Single mutations in a minibinder against an NlpC/P60 domain

The binder covered a surface of an alphaproteobacterial NlpC/P60 domain-containing protein made up of one face of a helix, two neighbouring strand positions and several loops. This surface mixed exposed hydrophobic side chains with acidic and basic ones. The binder, a 69-residue miniprotein, approached it with a beta sheet. All structures and outcomes were computed, so the changes in binding described here are predictions rather than measurements.

Target sequence: MAALRTFLYPKPDLKTRPAIPLSMNAKLKIVGARGNFSELDTGGWVFTAHLAAAGAHVRDFVAVAEEFTGIPYLWGGRDSMGLDCSGLVQMSLERAGIASLRDTDMQEATLGEALPEPLDFTRLTRGDLVFWKGHVGIMVDAERMIHANAHHMRVAVERLDIAMSRIARSDAGHVTCIKRLARR

Starting binder sequence: REMDLEPVEERVRDYFEERDKDVLEIRLYRNKWEGRPFVLALVYYRPKGKKKEEVQTVRVNENGEIEEL

The two are predicted to dock like this:
């Protein structure tokens, strides 16, 4: 499923009352079609344009993360109803066809290539991952970061230097590394 | 222009020591905003007469001016 969220409809008709929302990256098995709706094997209908075929991925995972702006922070969350810091990264990368582990420390250990020390924040680019102990954010450009965080209690974009100053006063401390993913 | 970090570290250390803060560690990060370079400094210090370490972030601009965050 490609859309941020969609609804599960009892009939293939937008004028019916949907039962539950479905989140991005939900894996759905389609067994039928009627008009602009696709029928699930488990019953119910979703708007076909919200779907993507298995393996149909976007190129820009940061654009996916930006779609989550304003989604509430939820500790342990990994869907479009609520996210934590590493959940935002995982959801965005999965939509782009990039595998990632669930937790921040595993993401730091396994994703991409570490930028060399000493860290130079003048050379960051869109898509760089900035890690702290137990926290992670995604650079949306050379100077701003998107992250799901407990200060805003939502997915938010802010200046990296402001986030660094605030986080330095927490148990997460200073930036531990910056990871750059391979180009596709 | 890339800012030299050694003069910045000395300036930041003096700034805190002059204010009765015993500097324990300084982490310096070359940074920029709207194309203008600065150094972000994370300063770990102990206020004189206290046991707990504290951290303060400052920006140091191209003119050596310090702004606390």
């Amino acid at each position: 499923m490609a859309a941020l969220r969609t609804f599960l409809y009892p009939k293939p008709d937008l004028k019916t009352r949907p039962a539950i929302p479905l989140s991005m990256n939900a894996k759905l098995k389609i067994v039928g079609a009627r008009g602009n709706f696709s029928e699930l094997d488990t019953g119910g209908w979703v708007f076909t344009a919200h779907l993507a075929a298995a393996g149909a991925h976007v190129r820009d995972f940061v654009a996916v993360a930006e779609e989550f702006t304003g989604i509430p922070y939820l500790w342990g969350g990994r869907d479009s109803m609520g996210l934590d810091c590493s959940g935002l990264v995982q959801m965005s990368l999965e939509r782009a066809g990039i595998a990632s582990l669930r937790d921040t420390d595993m993401q730091e250990a396994t994703l991409g290539e570490a930028l060399p020390e000493p860290l130079d924040f003048t050379r960051l680019t869109r898509g760089d991952l900035v890690f702290w102990k137990g926290h992670v954010g995604i650079m949306v450009d050379a100077e701003r970061m998107i992250h799901a965080n407990a200060h805003h209690m939502r997915v938010a974009v802010e200046r990296l230097d402001i986030a660094m100053s605030r986080i330095a006063r927490s148990d997460a401390g200073h930036v531990t590394c910056i990871k750059r993913l391979a180009r596709r | 222009r890339e800012m030299d970090l050694e003069p910045v570290e000395e300036r930041v250390r003096d700034y805190f020591e002059e204010r009765d803060k015993d500097v324990l560690e300084i982490r310096l990060y070359r940074n920029k905003w709207e194309g203008r370079p600065f150094v972000l400094a994370l300063v770990y210090y102990r206020p004189k007469g206290k046991k707990k370490e504290e951290v303060q972030t400052v920006r140091v601009n191209e003119n050596g001016e310090i702004e606390e965050l």

In the starting model, the binder's first strand ran beside the target loop containing F121 and T122. Binder Y29 lay against target F121 and M164, and binder W33 rested on target E143, R144 and R159. The second and third strands covered the target helix from D161 to R169. Each variant was made from, and compared with, the best design up to that point, called the reference.

The mutation R30->F, in the first strand, reduced predicted binding. The arginine had formed a backbone-to-backbone hydrogen bond with target F121, and phenylalanine kept that bond without adding a contact through its ring. Elsewhere, binder L69 lost touch with target S165. The local contacts did not explain the decline, although a positive charge near the acidic target D120 may have been useful.

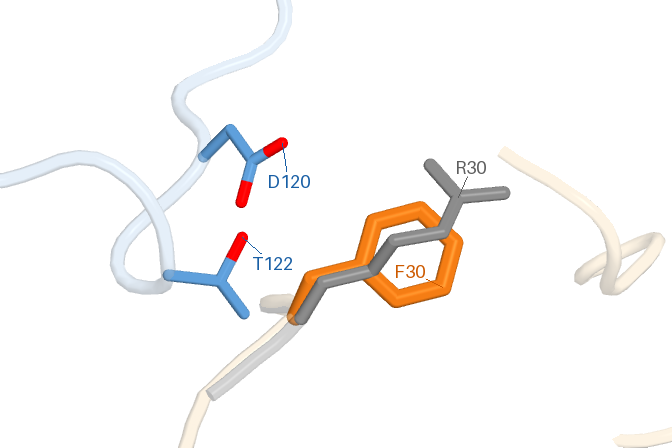
R30->F beside target D120 and T122, with the old side chain in gray, the new one in orange and target residues in blue. Dashes in these pictures mark polar contacts in a single prediction; only those that persist from model to model count as bonds in the text.

Predicted binding was also reduced by R30->I. Isoleucine preserved the backbone bond to target F121 and added a contact with T122, while binder L69 again parted from target S165. An aromatic and a branched aliphatic residue had both fared worse than arginine, suggesting that this position preferred a polar or charged side chain. R30 was retained.

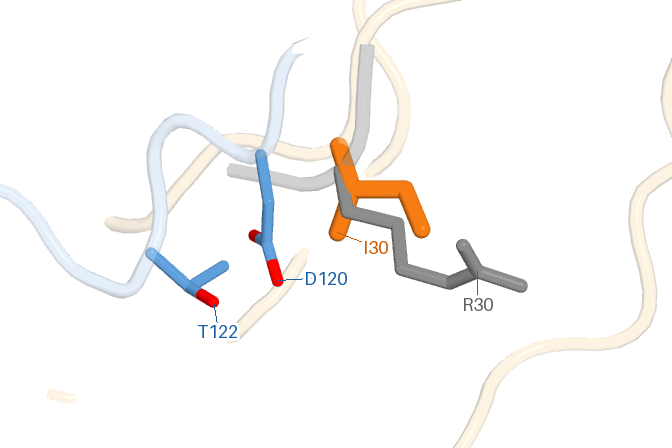
R30->I with target D120 and T122.

With K32->H, further along the same strand, predicted binding was essentially unchanged. Lysine had hydrogen-bonded to the backbone of target T122 and lain against T122 and E143. Histidine gave up that bond, formed one with E143 and extended its contacts to A142. Binder Y29 also reached target L119, whereas binder G35 lost its backbone bond to E143. The gains and losses apparently balanced, and the lysine stayed.

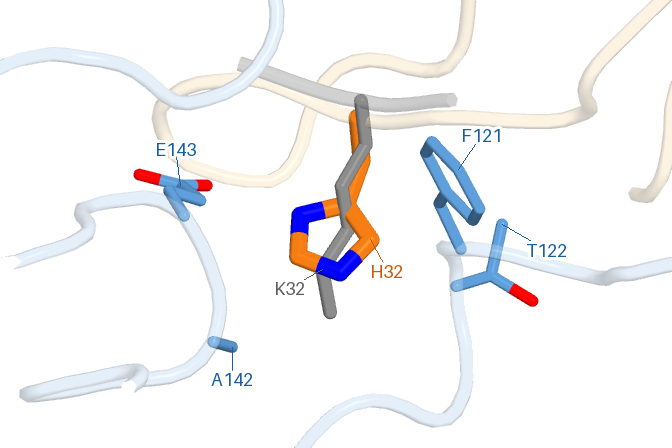
K32->H among target F121, T122, A142 and E143.

G35->N, in the loop after the first strand, left predicted binding about the same. Both residues hydrogen-bonded to target E143 through the backbone, so the added amide side chain brought no new contact. Binder E2 came close to target D120, a pairing of like charges, with no evident net cost. The mutation was not kept.

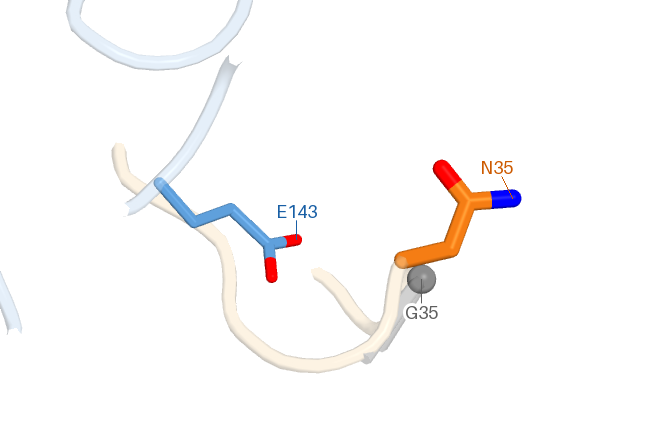
G35->N next to target E143.

The first-strand mutation Y29->V greatly reduced predicted binding. Tyrosine had covered target F121 and M164, whose aromatic ring and thioether make good partners for a broad, flat side chain. The valine variant could not be placed reliably on the target, so its contacts could not be read. Valine is hydrophobic but short, and it probably failed to span the same surface.

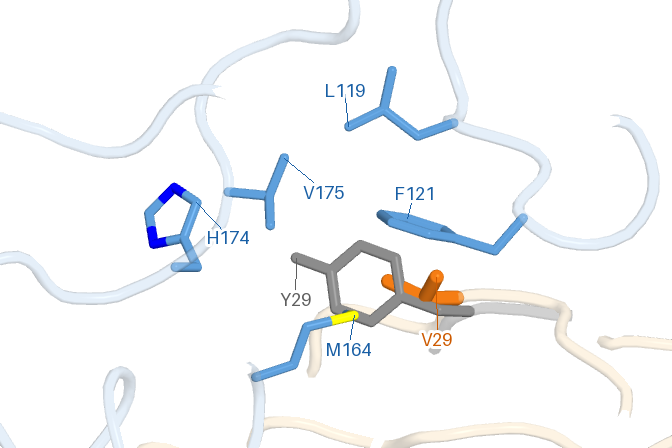
Y29->V with target L119, F121, M164, H174 and V175.

N31->A, also in the first strand, improved predicted binding. Asparagine had only grazed target F121, T122, D161 and M164, and alanine kept just the faint contacts with F121 and T122. Nearby, binder Y29 gained a contact with target L119. One interpretation was that the amide had occupied a tight space without finding a hydrogen-bonding partner, and that a methyl group let the strand settle more comfortably. This variant became the reference.

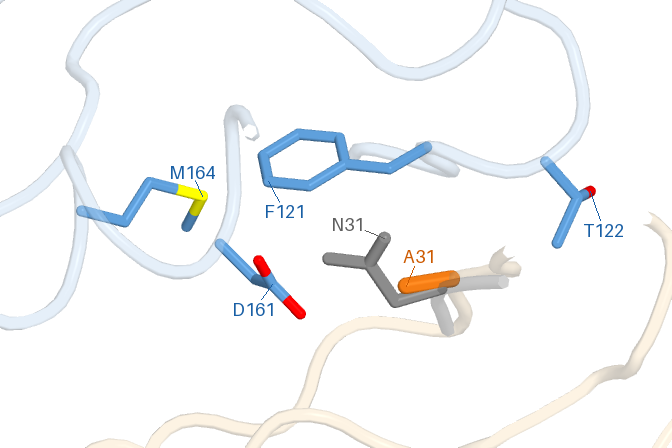
N31->A with target F121, T122, D161 and M164.

When the new alanine was replaced in A31->T, predicted binding was sharply reduced. Threonine brushed the same target residues, F121 and T122, so the contacts offered no explanation. Since threonine generally suits beta strands, crowding by its branched side chain or the partial burial of its hydroxyl seemed more likely than a poor fit to the secondary structure. Alanine, the smallest residue tried here, was retained.

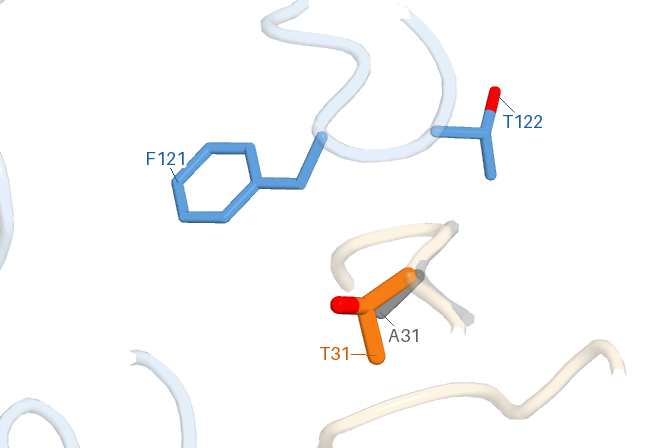
A31->T beside target F121 and T122.

The variant L5->F, in the binder's first helix, showed no appreciable change in predicted binding. Neither leucine nor phenylalanine made lasting contact with the target, so the larger ring had nothing there to engage. The hydrogen bond between binder R27 and target H174 disappeared without a clear penalty. The reference stayed as it was.

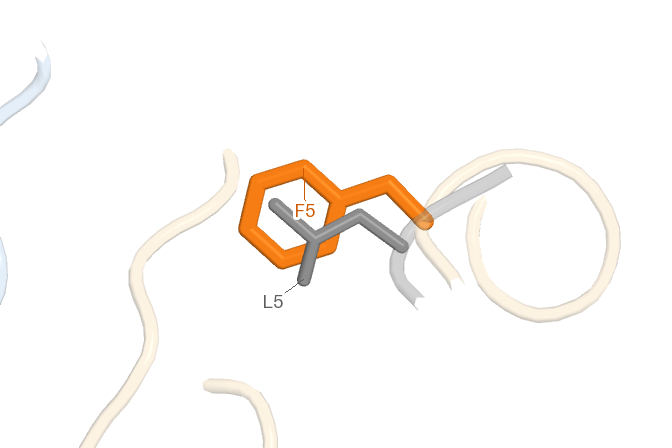
L5->F, with no target residue close enough to be drawn.

Predicted binding was reduced by R59->S in the third strand. Arginine had formed a salt bridge with target D161 while also lying near the positive charge of target R159. Serine, short and neutral, no longer engaged the target consistently. The salt bridge therefore appeared to be worth more than any repulsion from R159, and R59 was kept.

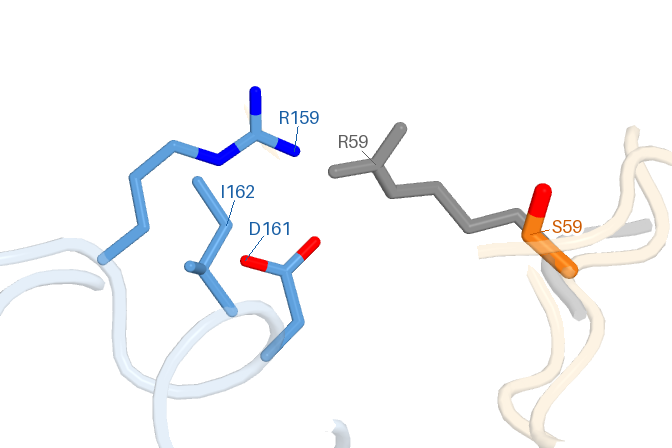
R59->S with target R159, D161 and I162.

E34->Q, in the loop following binder W33, left predicted binding effectively unchanged. Glutamate and glutamine made the same backbone hydrogen bond to target E143. Removing a negative charge beside an acidic target residue might have been expected to help, but the side chain seemed to take little part in the interaction.

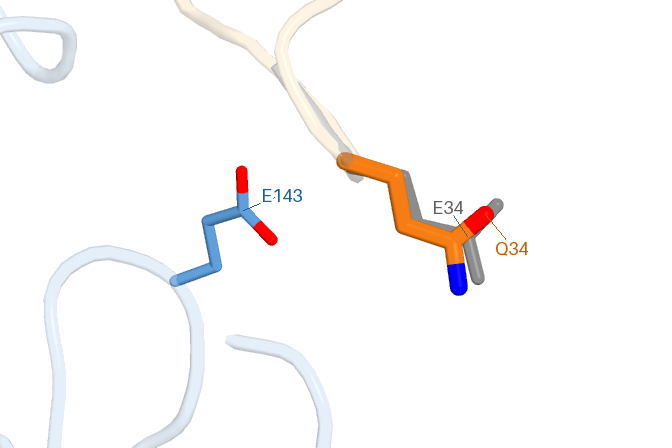
E34->Q next to target E143.

Reversing the charge with E34->K also made little difference to predicted binding. The backbone bond to target E143 persisted, no salt bridge appeared, and binder W33 lost its contact with target R144. Acidic, neutral and basic residues had performed alike, which pointed to the main chain as the useful part of this position. The reference kept its glutamate.

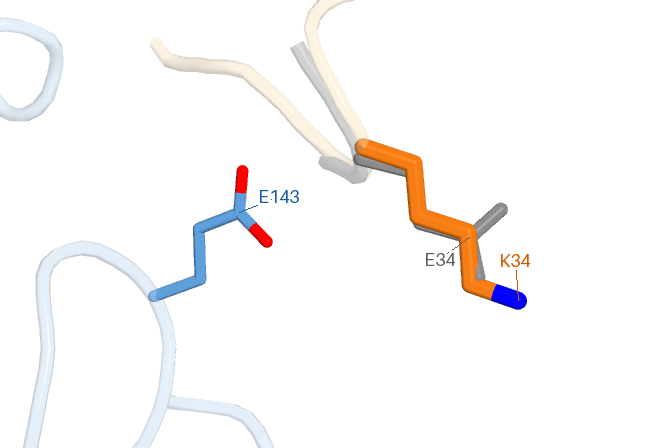
E34->K next to target E143.

For K32->Q, predicted binding stayed near that of the reference. Glutamine reproduced the lysine's hydrogen bond to the backbone of target T122 and its contacts with T122 and E143. Taken with the histidine variant, this suggested that a fairly large polar side chain was sufficient and that a full positive charge was unnecessary. The mutation was not adopted.

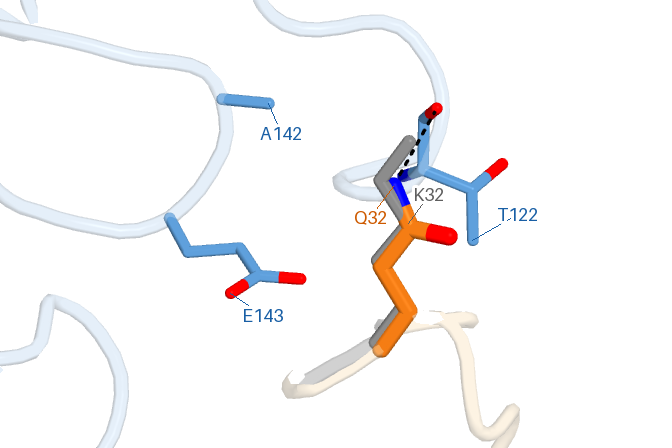
K32->Q with target T122, A142 and E143.

Y29->N reduced predicted binding by a wide margin. In the reference, tyrosine lay across target L119, F121 and M164. Asparagine still touched F121 and formed a hydrogen bond to the backbone of L119, but it lost the nonpolar contacts with L119 and M164. As with valine, a smaller side chain seemed unable to cover this hydrophobic patch, and the new polar bond did not compensate.

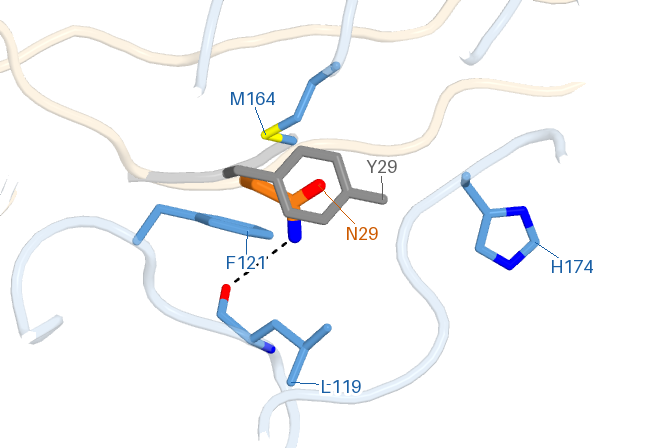
Y29->N with target L119, F121, M164 and H174.

After L42->Q in the second strand, predicted binding was about unchanged. Leucine had rested against target A168 and H174, whereas glutamine hydrogen-bonded to the backbone of M164. Binder L69 gained a contact with target D161, binder K32 lost its contact with E143, and binder T57 lost its hydrogen bond to S165. The position seemed able to trade nonpolar contact for a polar bond at little cost, and leucine was retained.

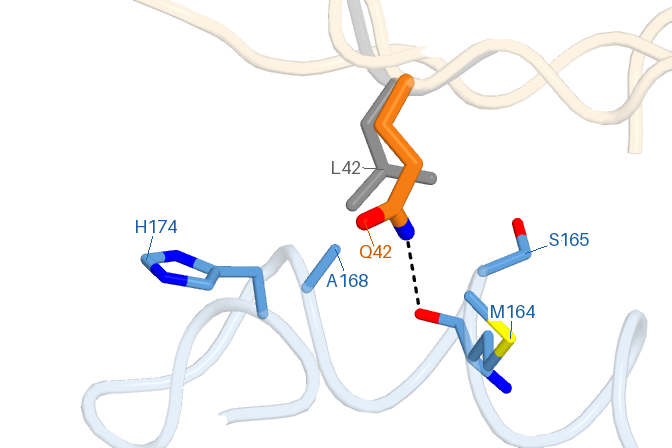
L42->Q with target M164, S165, A168 and H174.

The second-strand mutation F38->Y improved predicted binding. Phenylalanine had placed its nonpolar ring against target D161, and tyrosine formed a hydrogen bond with that residue instead. A phenolic hydroxyl is a good donor to a carboxylate, so it plausibly gave the aspartate a better partner while preserving the ring. Binder L69 also reached D161, and binder K32 lost its contact with target E143. This variant, which also carried A31, became the reference.

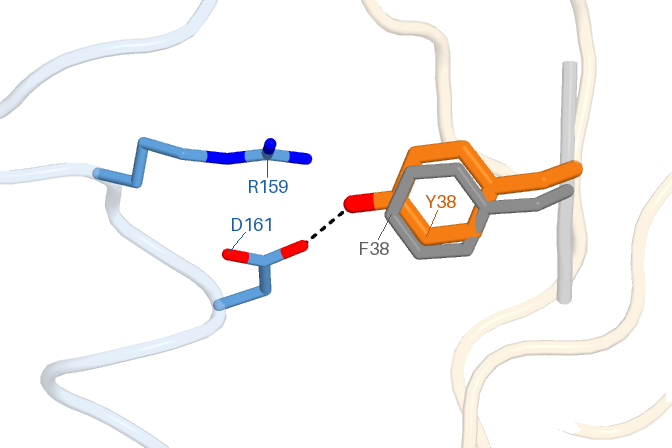
F38->Y beside target R159 and D161.

Y29->V was tested again on this reference, and predicted binding was greatly reduced. The tyrosine had bridged target L119, F121 and M164, and with valine in its place the model again gave no dependable arrangement of the complex. The mutations at positions 31 and 38 had evidently not removed the dependence on Y29, which was kept.

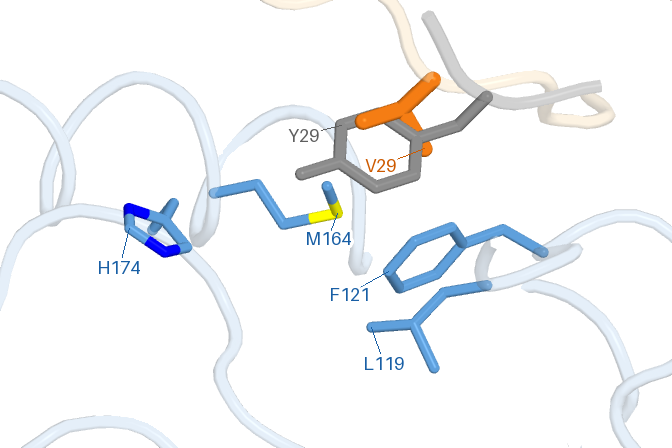
Y29->V in the Y38 background, with target L119, F121, M164 and H174.

The best design overall was N31->A + F38->Y. Its predicted binding was greatly improved over that of the starting design, and its interface was modelled with confidence.

Final binder sequence: REMDLEPVEERVRDYFEERDKDVLEIRLYRAKWEGRPYVLALVYYRPKGKKKEEVQTVRVNENGEIEEL

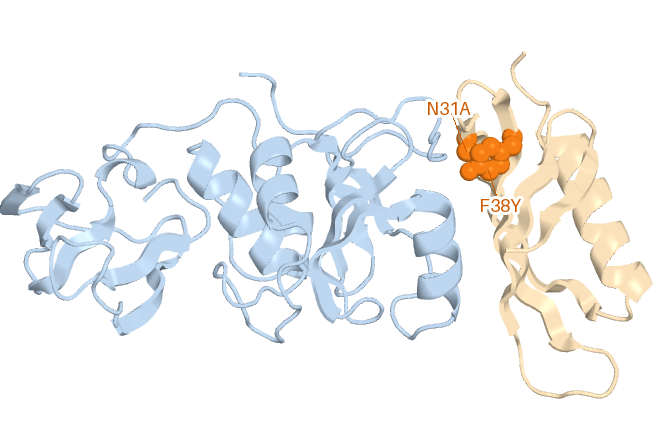
The final complex, with the target in pale blue, the binder in pale orange and the side chains changed by N31->A + F38->Y as orange spheres.

For this target, the predictions favored a large aromatic side chain at binder position 29, covering target L119, F121 and M164, with a small alanine nearby at position 31. Around target D161 they favored polar partners, namely a hydrogen bond from binder Y38 and a salt bridge from R59. Arginine was preferred at position 30, where the backbone paired with target F121. Binder R27, W33, L40, V55, T57 and L69 completed the interface, with W33 over target E143, R144 and R159 and the others along the helix and H174, but these positions were never mutated and their preferences remained untested.

Binder positions 32, 34, 35 and 42 tolerated the polar replacements tried, and position 5, away from the interface, tolerated phenylalanine, all without a predicted gain. The predictions argued against valine or asparagine at position 29, threonine or asparagine at 31, phenylalanine or isoleucine at 30, and giving up the salt bridge at 59.